# Mutating a minibinder against a quaternary amine transport ATP-binding protein

Target, a quaternary amine transport ATP-binding protein: MIEFKDVSKSFKDKKVLDNVSFNIEEGEFICIIGGSGCGKTTALKMINKLILPTDGTIYVNGKDISKENEIELRRNIGYVIQQTGLFPHMTVRENIELIPKIKNKRNKEKEGKKEEAEKLLENVRNVLTMVGLDPDEYMDKYPVQMSGGQQQRVGVARAFASNPDIILMDEPFSALDPITRNQLQDELVALQDKLRKTIVFVTHDMGEAIKLADRICILNEGKIQQFDTPEQILKHPANDFVLNFVGKKRIWDSPELIKAEDIMIENPIVCISRLKAIKAQNIMREHRVDSLMVIDENRKFLGKVYASDASLEVNRTKRVLDIMDTNCVSVSPRDSIVDVLNKAKEFNMYTIPVVDNEKLVGLITKSTLVTALSKKYDESEVE

Starting binder: GEAERQERKRRLRKFIKIAKLVKPFFYSVKGMFIREGDARNAAEADRLGRMFERAIAKRERELAQ

The predicted pose of the binder on its target:
Amino acid sequence: MIEFKDVSKSFKDKKVLDNVSFNIEEGEFICIIGGSGCGKTTALKMINKLILPTDGTIYVNGKDISKENEIELRRNIGYVIQQTGLFPHMTVRENIELIPKIKNKRNKEKEGKKEEAEKLLENVRNVLTMVGLDPDEYMDKYPVQMSGGQQQRVGVARAFASNPDIILMDEPFSALDPITRNQLQDELVALQDKLRKTIVFVTHDMGEAIKLADRICILNEGKIQQFDTPEQILKHPANDFVLNFVGKKRIWDSPELIKAEDIMIENPIVCISRLKAIKAQNIMREHRVDSLMVIDENRKFLGKVYASDASLEVNRTKRVLDIMDTNCVSVSPRDSIVDVLNKAKEFNMYTIPVVDNEKLVGLITKSTLVTALSKKYDESEVE
Amino acid sequence: GEAERQERKRRLRKFIKIAKLVKPFFYSVKGMFIREGDARNAAEADRLGRMFERAIAKRERELAQ
Repeated sequence: MIEFKDVSKSFKDKKVLDNVSFNIEEGEFICIIGGSGCGKTTALKMINKLILPTDGTIYVNGKDISKENEIELRRNIGYVIQQTGLFPHMTVRENIELIPKIKNKRNKEKEGKKEEAEKLLENVRNVLTMVGLDPDEYMDKYPVQMSGGQQQRVGVARAFASNPDIILMDEPFSALDPITRNQLQDELVALQDKLRKTIVFVTHDMGEAIKLADRICILNEGKIQQFDTPEQILKHPANDFVLNFVGKKRIWDSPELIKAEDIMIENPIVCISRLKAIKAQNIMREHRVDSLMVIDENRKFLGKVYASDASLEVNRTKRVLDIMDTNCVSVSPRDSIVDVLNKAKEFNMYTIPVVDNEKLVGLITKSTLVTALSKKYDESEVE
Repeated sequence: GEAERQERKRRLRKFIKIAKLVKPFFYSVKGMFIREGDARNAAEADRLGRMFERAIAKRERELAQ
């Protein structure tokens, strides 16, 4: 757990962080994002005790880090910076093994030297493979023999190789081409799913943050604007700054984030199946709808009754259960807008029940779809 | 570079695919709103359909480069 409690940081007269408070849970992947000078790198450096807060307190695993020995603190933190920080006189293998070797030495277990070396080598091979570098090709290279992107991959591998509790990353993929960046992002997601380390990842790229993070902390002018899941930030930006910062274009790139539950009518006009058809017709006429969703007494969804059927003379004395359509297509509240539109087109249906655990929870109509999508897709914002 | 160009093309193709699904929906419901006499929703559906049509055309031109 990492906790900022009323943290401020000033450099001369410029306040870079202004009374910032937040928690990071154990095993959580957090991205800190914001514009230039927003304090994101400063926040990261303070966790690693590279700089001290002006005011407030930072806790790591419940301990005030101002009272901790910085060498002991950093031994349990993997740190990846913008400039890789590889020791130029050491090979890739030597860079990755450095902290694991120190940890083995302190444990004072004297296994055979061959057996220890074999474990260290296996670990080097594993972490290099994780970051997409062939161990046999790269482990004996020096940093000067590698591209910046390759050096960055080694820096990431090194950060994981010591098995730290916390990993801090300061724009680790910023210098990489888009294909390599996407590959490393995918690999990092997979690695985090397996290891569940506490990760604090600083970036300026909203797409990267959305892809990687469990939650995103958006900073502006030293203050938290919003600290939420990617879904909440995209669907419910807290203010106009966040709305403009995430760009409405992101909804176009991830339409699956718009769910049926986000756009549905939550209290649709319904009737029970035992209701007489003429009474259902009166309800439909009163509410100016051409159909009603039909439920039982437990709100179980049973079907749909049409005004055209309820108005027929032959059906006047019948009940809704006798004339309703039981083959009606529904969607889940978790189905995306793309799924809803596909079903609407496939089944030529423009009044679609939203059903969860057999119960009717909402309704989507052509007017609700037009209204919801019109609000989200202003013409200037699509461009 | 070449890697950036291929990634951009992939994003363009994804957008075009989704938008081609979405555009016909708005024209279909526009017709329904017209028959119902709902001029406001008919106009909004038309606007959305035309907006997606222009967005597709723009991305298809960019993809051809």

All structures and binding effects described here are computed, and confirming them would take experiments.

## F33Y

Q: What happens when Phe33, in the binder's first helix, becomes tyrosine?

A: The mutation is predicted to weaken binding, so the starting design remains the running best. Phe33 rests against the target's Lys366, Ser367 and Val370. Tyrosine adds a hydroxyl, which may be hard to bury there without a hydrogen-bond partner. That is only an inference, because the mutant cannot be placed reliably on the target.

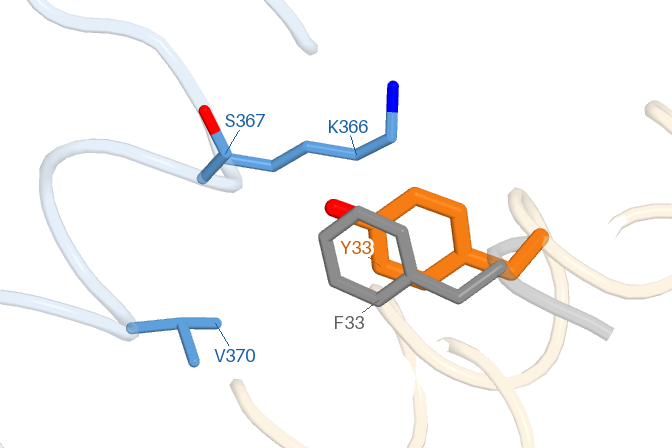
F33Y beside the target's Lys366, Ser367 and Val370, with the old side chain in gray, the new one in orange and target residues in blue. Dashes in these pictures mark polar contacts in a single prediction; the description keeps to bonds found in a majority of the models.

## E44F

Q: How does the binder fare with phenylalanine in place of Glu44, in its second helix?

A: Computed binding goes down, and Glu44 stays. The glutamate hydrogen-bonds to the target's Ser374, which a phenylalanine side chain cannot do. Losing that bond is a plausible cause, although the mutant's modelled position is too uncertain to show where the ring goes.

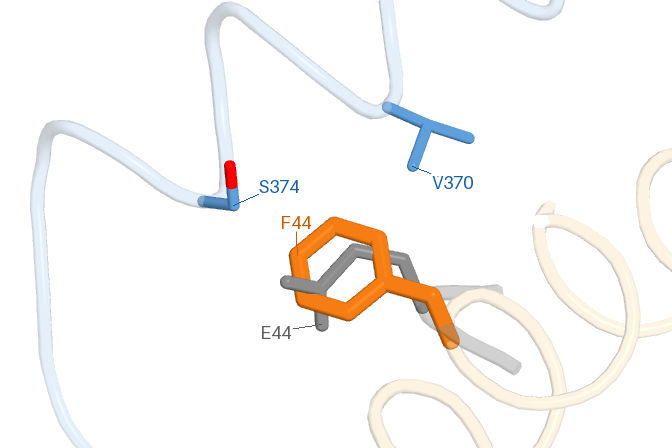
E44F with the target's Val370 and Ser374.

## P24H

Q: The binder's Pro24 lies within the first helix. What does histidine do here?

A: Predicted affinity increases, making this mutant the running best. Proline has no lasting contact with the target, whereas His24 leans on the target's Lys345. Elsewhere, the binder's Arg59 gains a hydrogen bond to the backbone of the target's Glu383. Proline also lacks the backbone hydrogen that a regular helix needs, so the benefit may come from removing proline as well as from adding histidine.

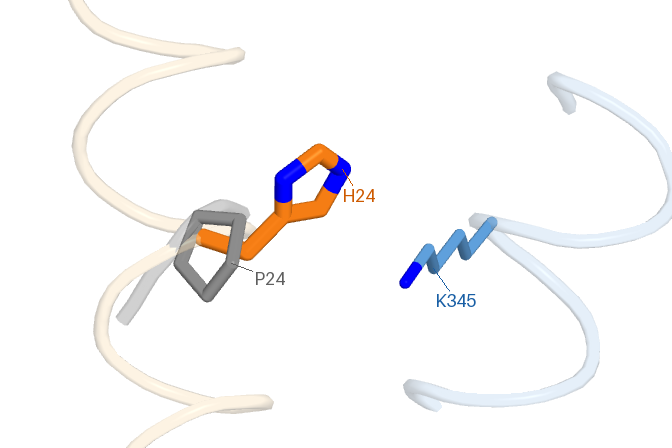
P24H near the target's Lys345, with the old binder overlaid on the new pose.

## I18F

Q: What follows when the first helix's Ile18 is replaced by phenylalanine?

A: This change is predicted to stabilize the complex, and it joins P24H in the running best. Isoleucine touches the target's Pro255. Phenylalanine keeps that contact and also reaches the target's Val338 and Tyr377, suggesting that the larger ring fills a hydrophobic hollow more completely. The binder's Leu21 also gains contact with the target's Lys345.

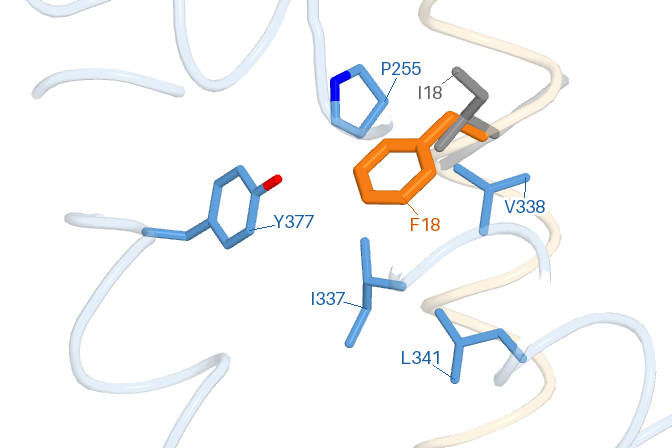
I18F among the target's Pro255, Ile337, Val338, Leu341 and Tyr377, with the old binder overlaid on the new pose.

## L21F

Q: One turn along the same helix, what is the effect of phenylalanine in place of Leu21?

A: Computed binding goes down sharply, and the mutation is dropped. Both side chains meet the target's Leu341, Asn342 and Lys345. However, the binder's His24 loses its contact with Lys345, and its Ala55 parts from the target's Val382. The ring may be too bulky for a space that leucine already fits, nudging the binder out of position.

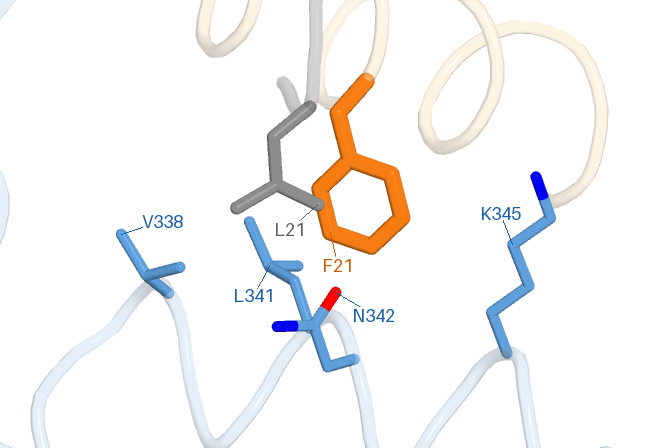
L21F with the target's Val338, Leu341, Asn342 and Lys345.

## A3Y

Q: Near the start of the binder's first helix, Ala3 becomes tyrosine. What is the result?

A: Predicted affinity is essentially unchanged, so the running best keeps alanine. In that design Ala3 touches the target's Asp177, while in the mutant Tyr3 lies against the target's Ile179. The binder's Phe18 also reaches the target's Ile337, and its Arg47 forms a salt bridge with the target's Glu379, but these additions bring no clear benefit.

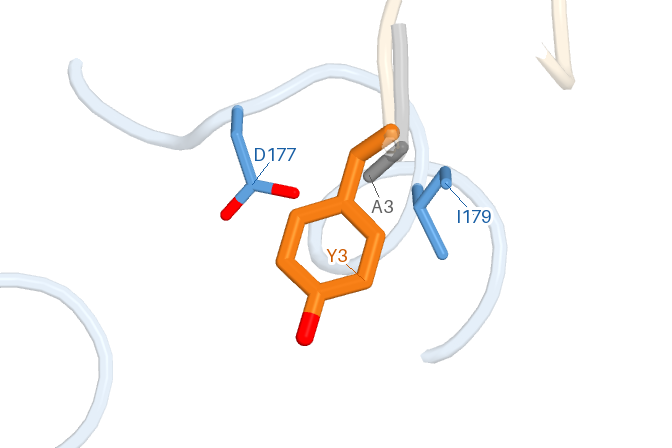
A3Y near the target's Asp177 and Ile179, with the old binder overlaid on the new pose.

## L21D

Q: What if the binder's Leu21 becomes aspartate?

A: The mutation is predicted to be harmful, and leucine is retained. The short, charged aspartate loses the target's Leu341 and only grazes its Asn342 and Lys345. As with L21F, the binder's Glu36 no longer sits near the like-charged target residue Asp290, but any relief is evidently too small. Together, the two mutants suggest that position 21 needs a hydrophobic side chain of moderate size.

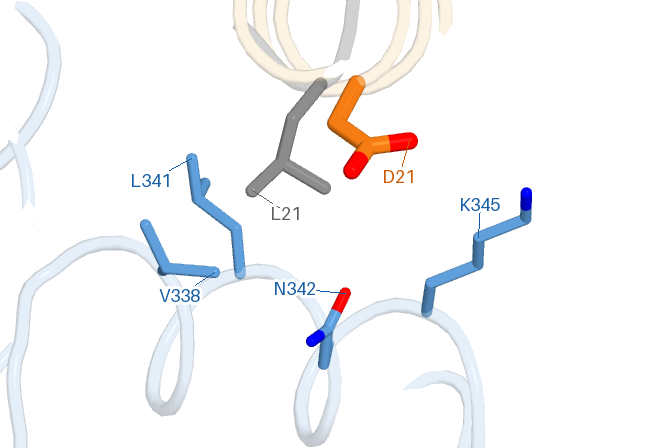
L21D with the target's Val338, Leu341, Asn342 and Lys345.

## F25Y

Q: How does the complex respond to tyrosine in place of Phe25, in the binder's first helix?

A: Predicted affinity decreases, leaving the running best as it is. Phe25 nestles among the target's Leu341, Tyr350, Lys366 and Leu369. Tyrosine trades the Lys366 contact for one with the target's Ala344, and the binder's Phe18 loses touch with the target's Tyr377. A polar hydroxyl probably suits this largely nonpolar pocket poorly and disturbs the packing nearby.

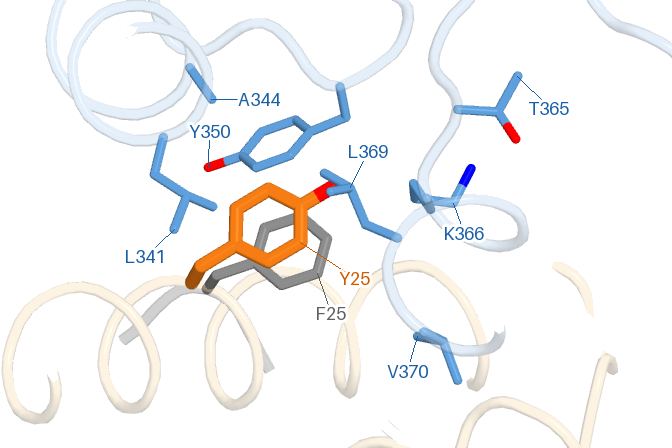
F25Y among target residues including Leu341, Ala344, Tyr350, Lys366 and Leu369.

## K58R

Q: What comes of exchanging Lys58, in the binder's second helix, for arginine?

A: Computed binding holds about level, and the mutation is not carried forward. Lysine only brushes the target's Glu383, whereas arginine lies against it and hydrogen-bonds to its backbone. Meanwhile, the binder's Phe33 loses contact with the target's Ser367. The changes may cancel, or a bond to the very end of the target chain may be worth little.

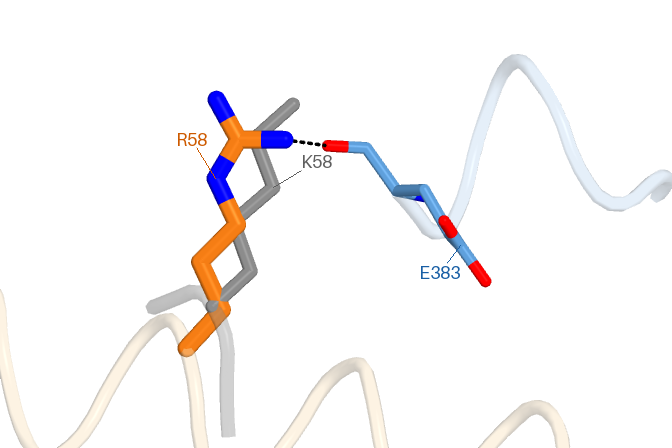
K58R beside the target's Glu383.

## F15Q

Q: Glutamine replaces Phe15 in the binder's first helix. How does this mutant compare?

A: It is predicted to strengthen binding and becomes the running best. Phe15 sits against the target's Trp252. Glutamine preserves that contact and adds a hydrogen bond to the neighboring Asp253, so an amide seems better matched to this partly polar spot. In the binder's second helix, Ala55 and Arg59 now also meet the target's Trp252, and Lys58 settles against the target's Glu383.

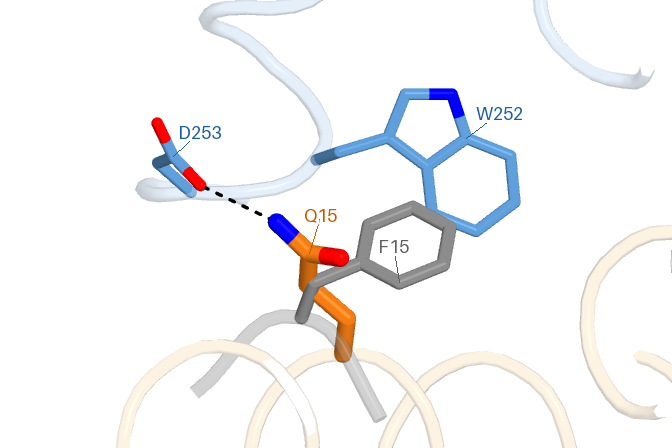
F15Q with the target's Trp252 and Asp253.

## F52L

Q: What does leucine do in place of the second helix's Phe52?

A: The swap is predicted to be harmless but no improvement, so Phe52 stays. Leucine touches the same target residues, Trp252 and Tyr377, which suggests that an aromatic ring is not essential here. Other contacts shift in both directions: the binder's Phe18 and Phe25 gain the target's Ile337 and Val370, respectively, while the binder's Met51 and Arg54 lose the target's Glu379.

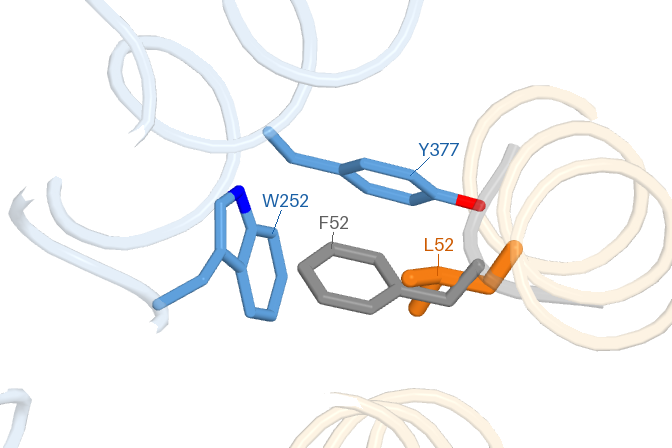
F52L with the target's Trp252 and Tyr377.

## R54K

Q: Also in the second helix, Arg54 becomes lysine. What is the outcome?

A: There is little change in predicted affinity, and the running best keeps arginine. Arg54 forms a salt bridge with the target's Glu379, while lysine finds no consistent partner. A new salt bridge between the binder's Arg11 and the target's Asp253 may compensate, or the original may contribute little, as is common for charge pairs exposed to water.

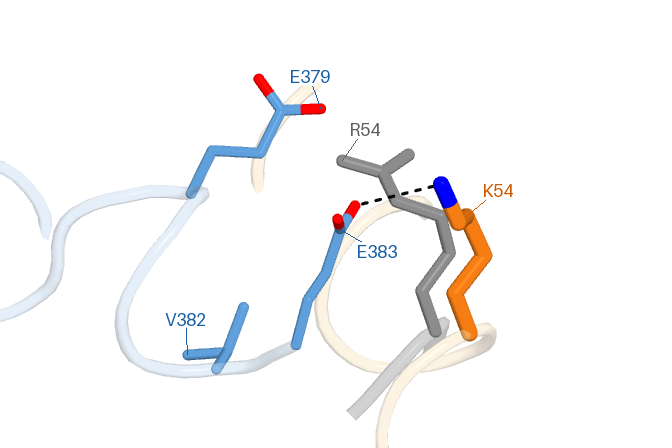
R54K near the target's Glu379, Val382 and Glu383.

## N41M

Q: What happens when methionine replaces Asn41, in the binder's second helix?

A: Computed binding goes up, and the mutation enters the running best. Asparagine hydrogen-bonds to the target's Ser367. Methionine gives up that bond and lies across both Ser367 and the target's Val370. Packing around this valine rearranges, with the binder's Phe25 gaining contact as its Phe33 and Glu44 lose it. A flexible, nonpolar side chain may cover this patch well enough to outweigh the lost bond.

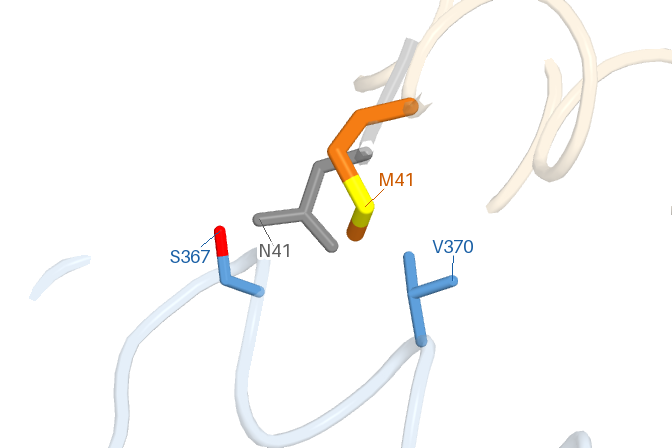
N41M with the target's Ser367 and Val370.

## F15Q+I18F+P24H+N41M

The best design overall combines these four mutations, and its predicted binding is far stronger than that of the starting binder.

Final binder: GEAERQERKRRLRKQIKFAKLVKHFFYSVKGMFIREGDARMAAEADRLGRMFERAIAKRERELAQ

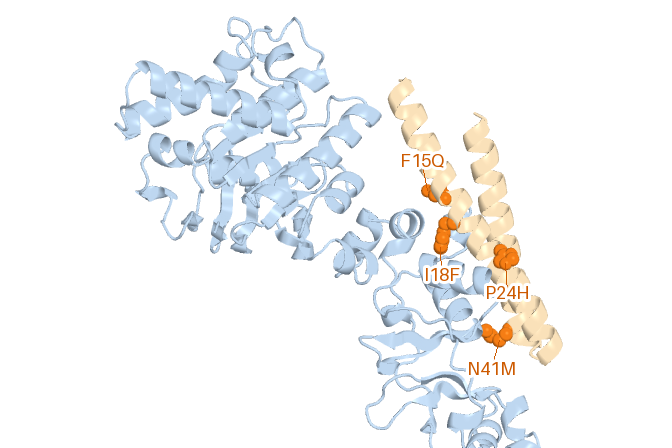
The whole final complex, with the target in pale blue, the binder in pale orange and the side chains that differ from the start as orange spheres.

## What this target wants from a binder

The predictions favor a hydrophobic face on the binder's first helix. It has a large ring at position 18 for the target's Pro255, Val338 and Tyr377, a medium-sized leucine at 21, and phenylalanines at 25 and 33. Beside that face, they favor glutamine at 15, bonding to the target's Asp253, and histidine over proline at 24.

On the second helix, they favor methionine at 41 against the target's Val370, and glutamate at 44 bonding to the target's Ser374. Either phenylalanine or leucine serves at 52, and the mutations tried at 3, 54 and 58 make little computed difference.

The changes to avoid, according to the predictions, are adding a hydroxyl to the rings at 25 or 33, putting phenylalanine at 44, and replacing the binder's Leu21 with aspartate or, above all, phenylalanine.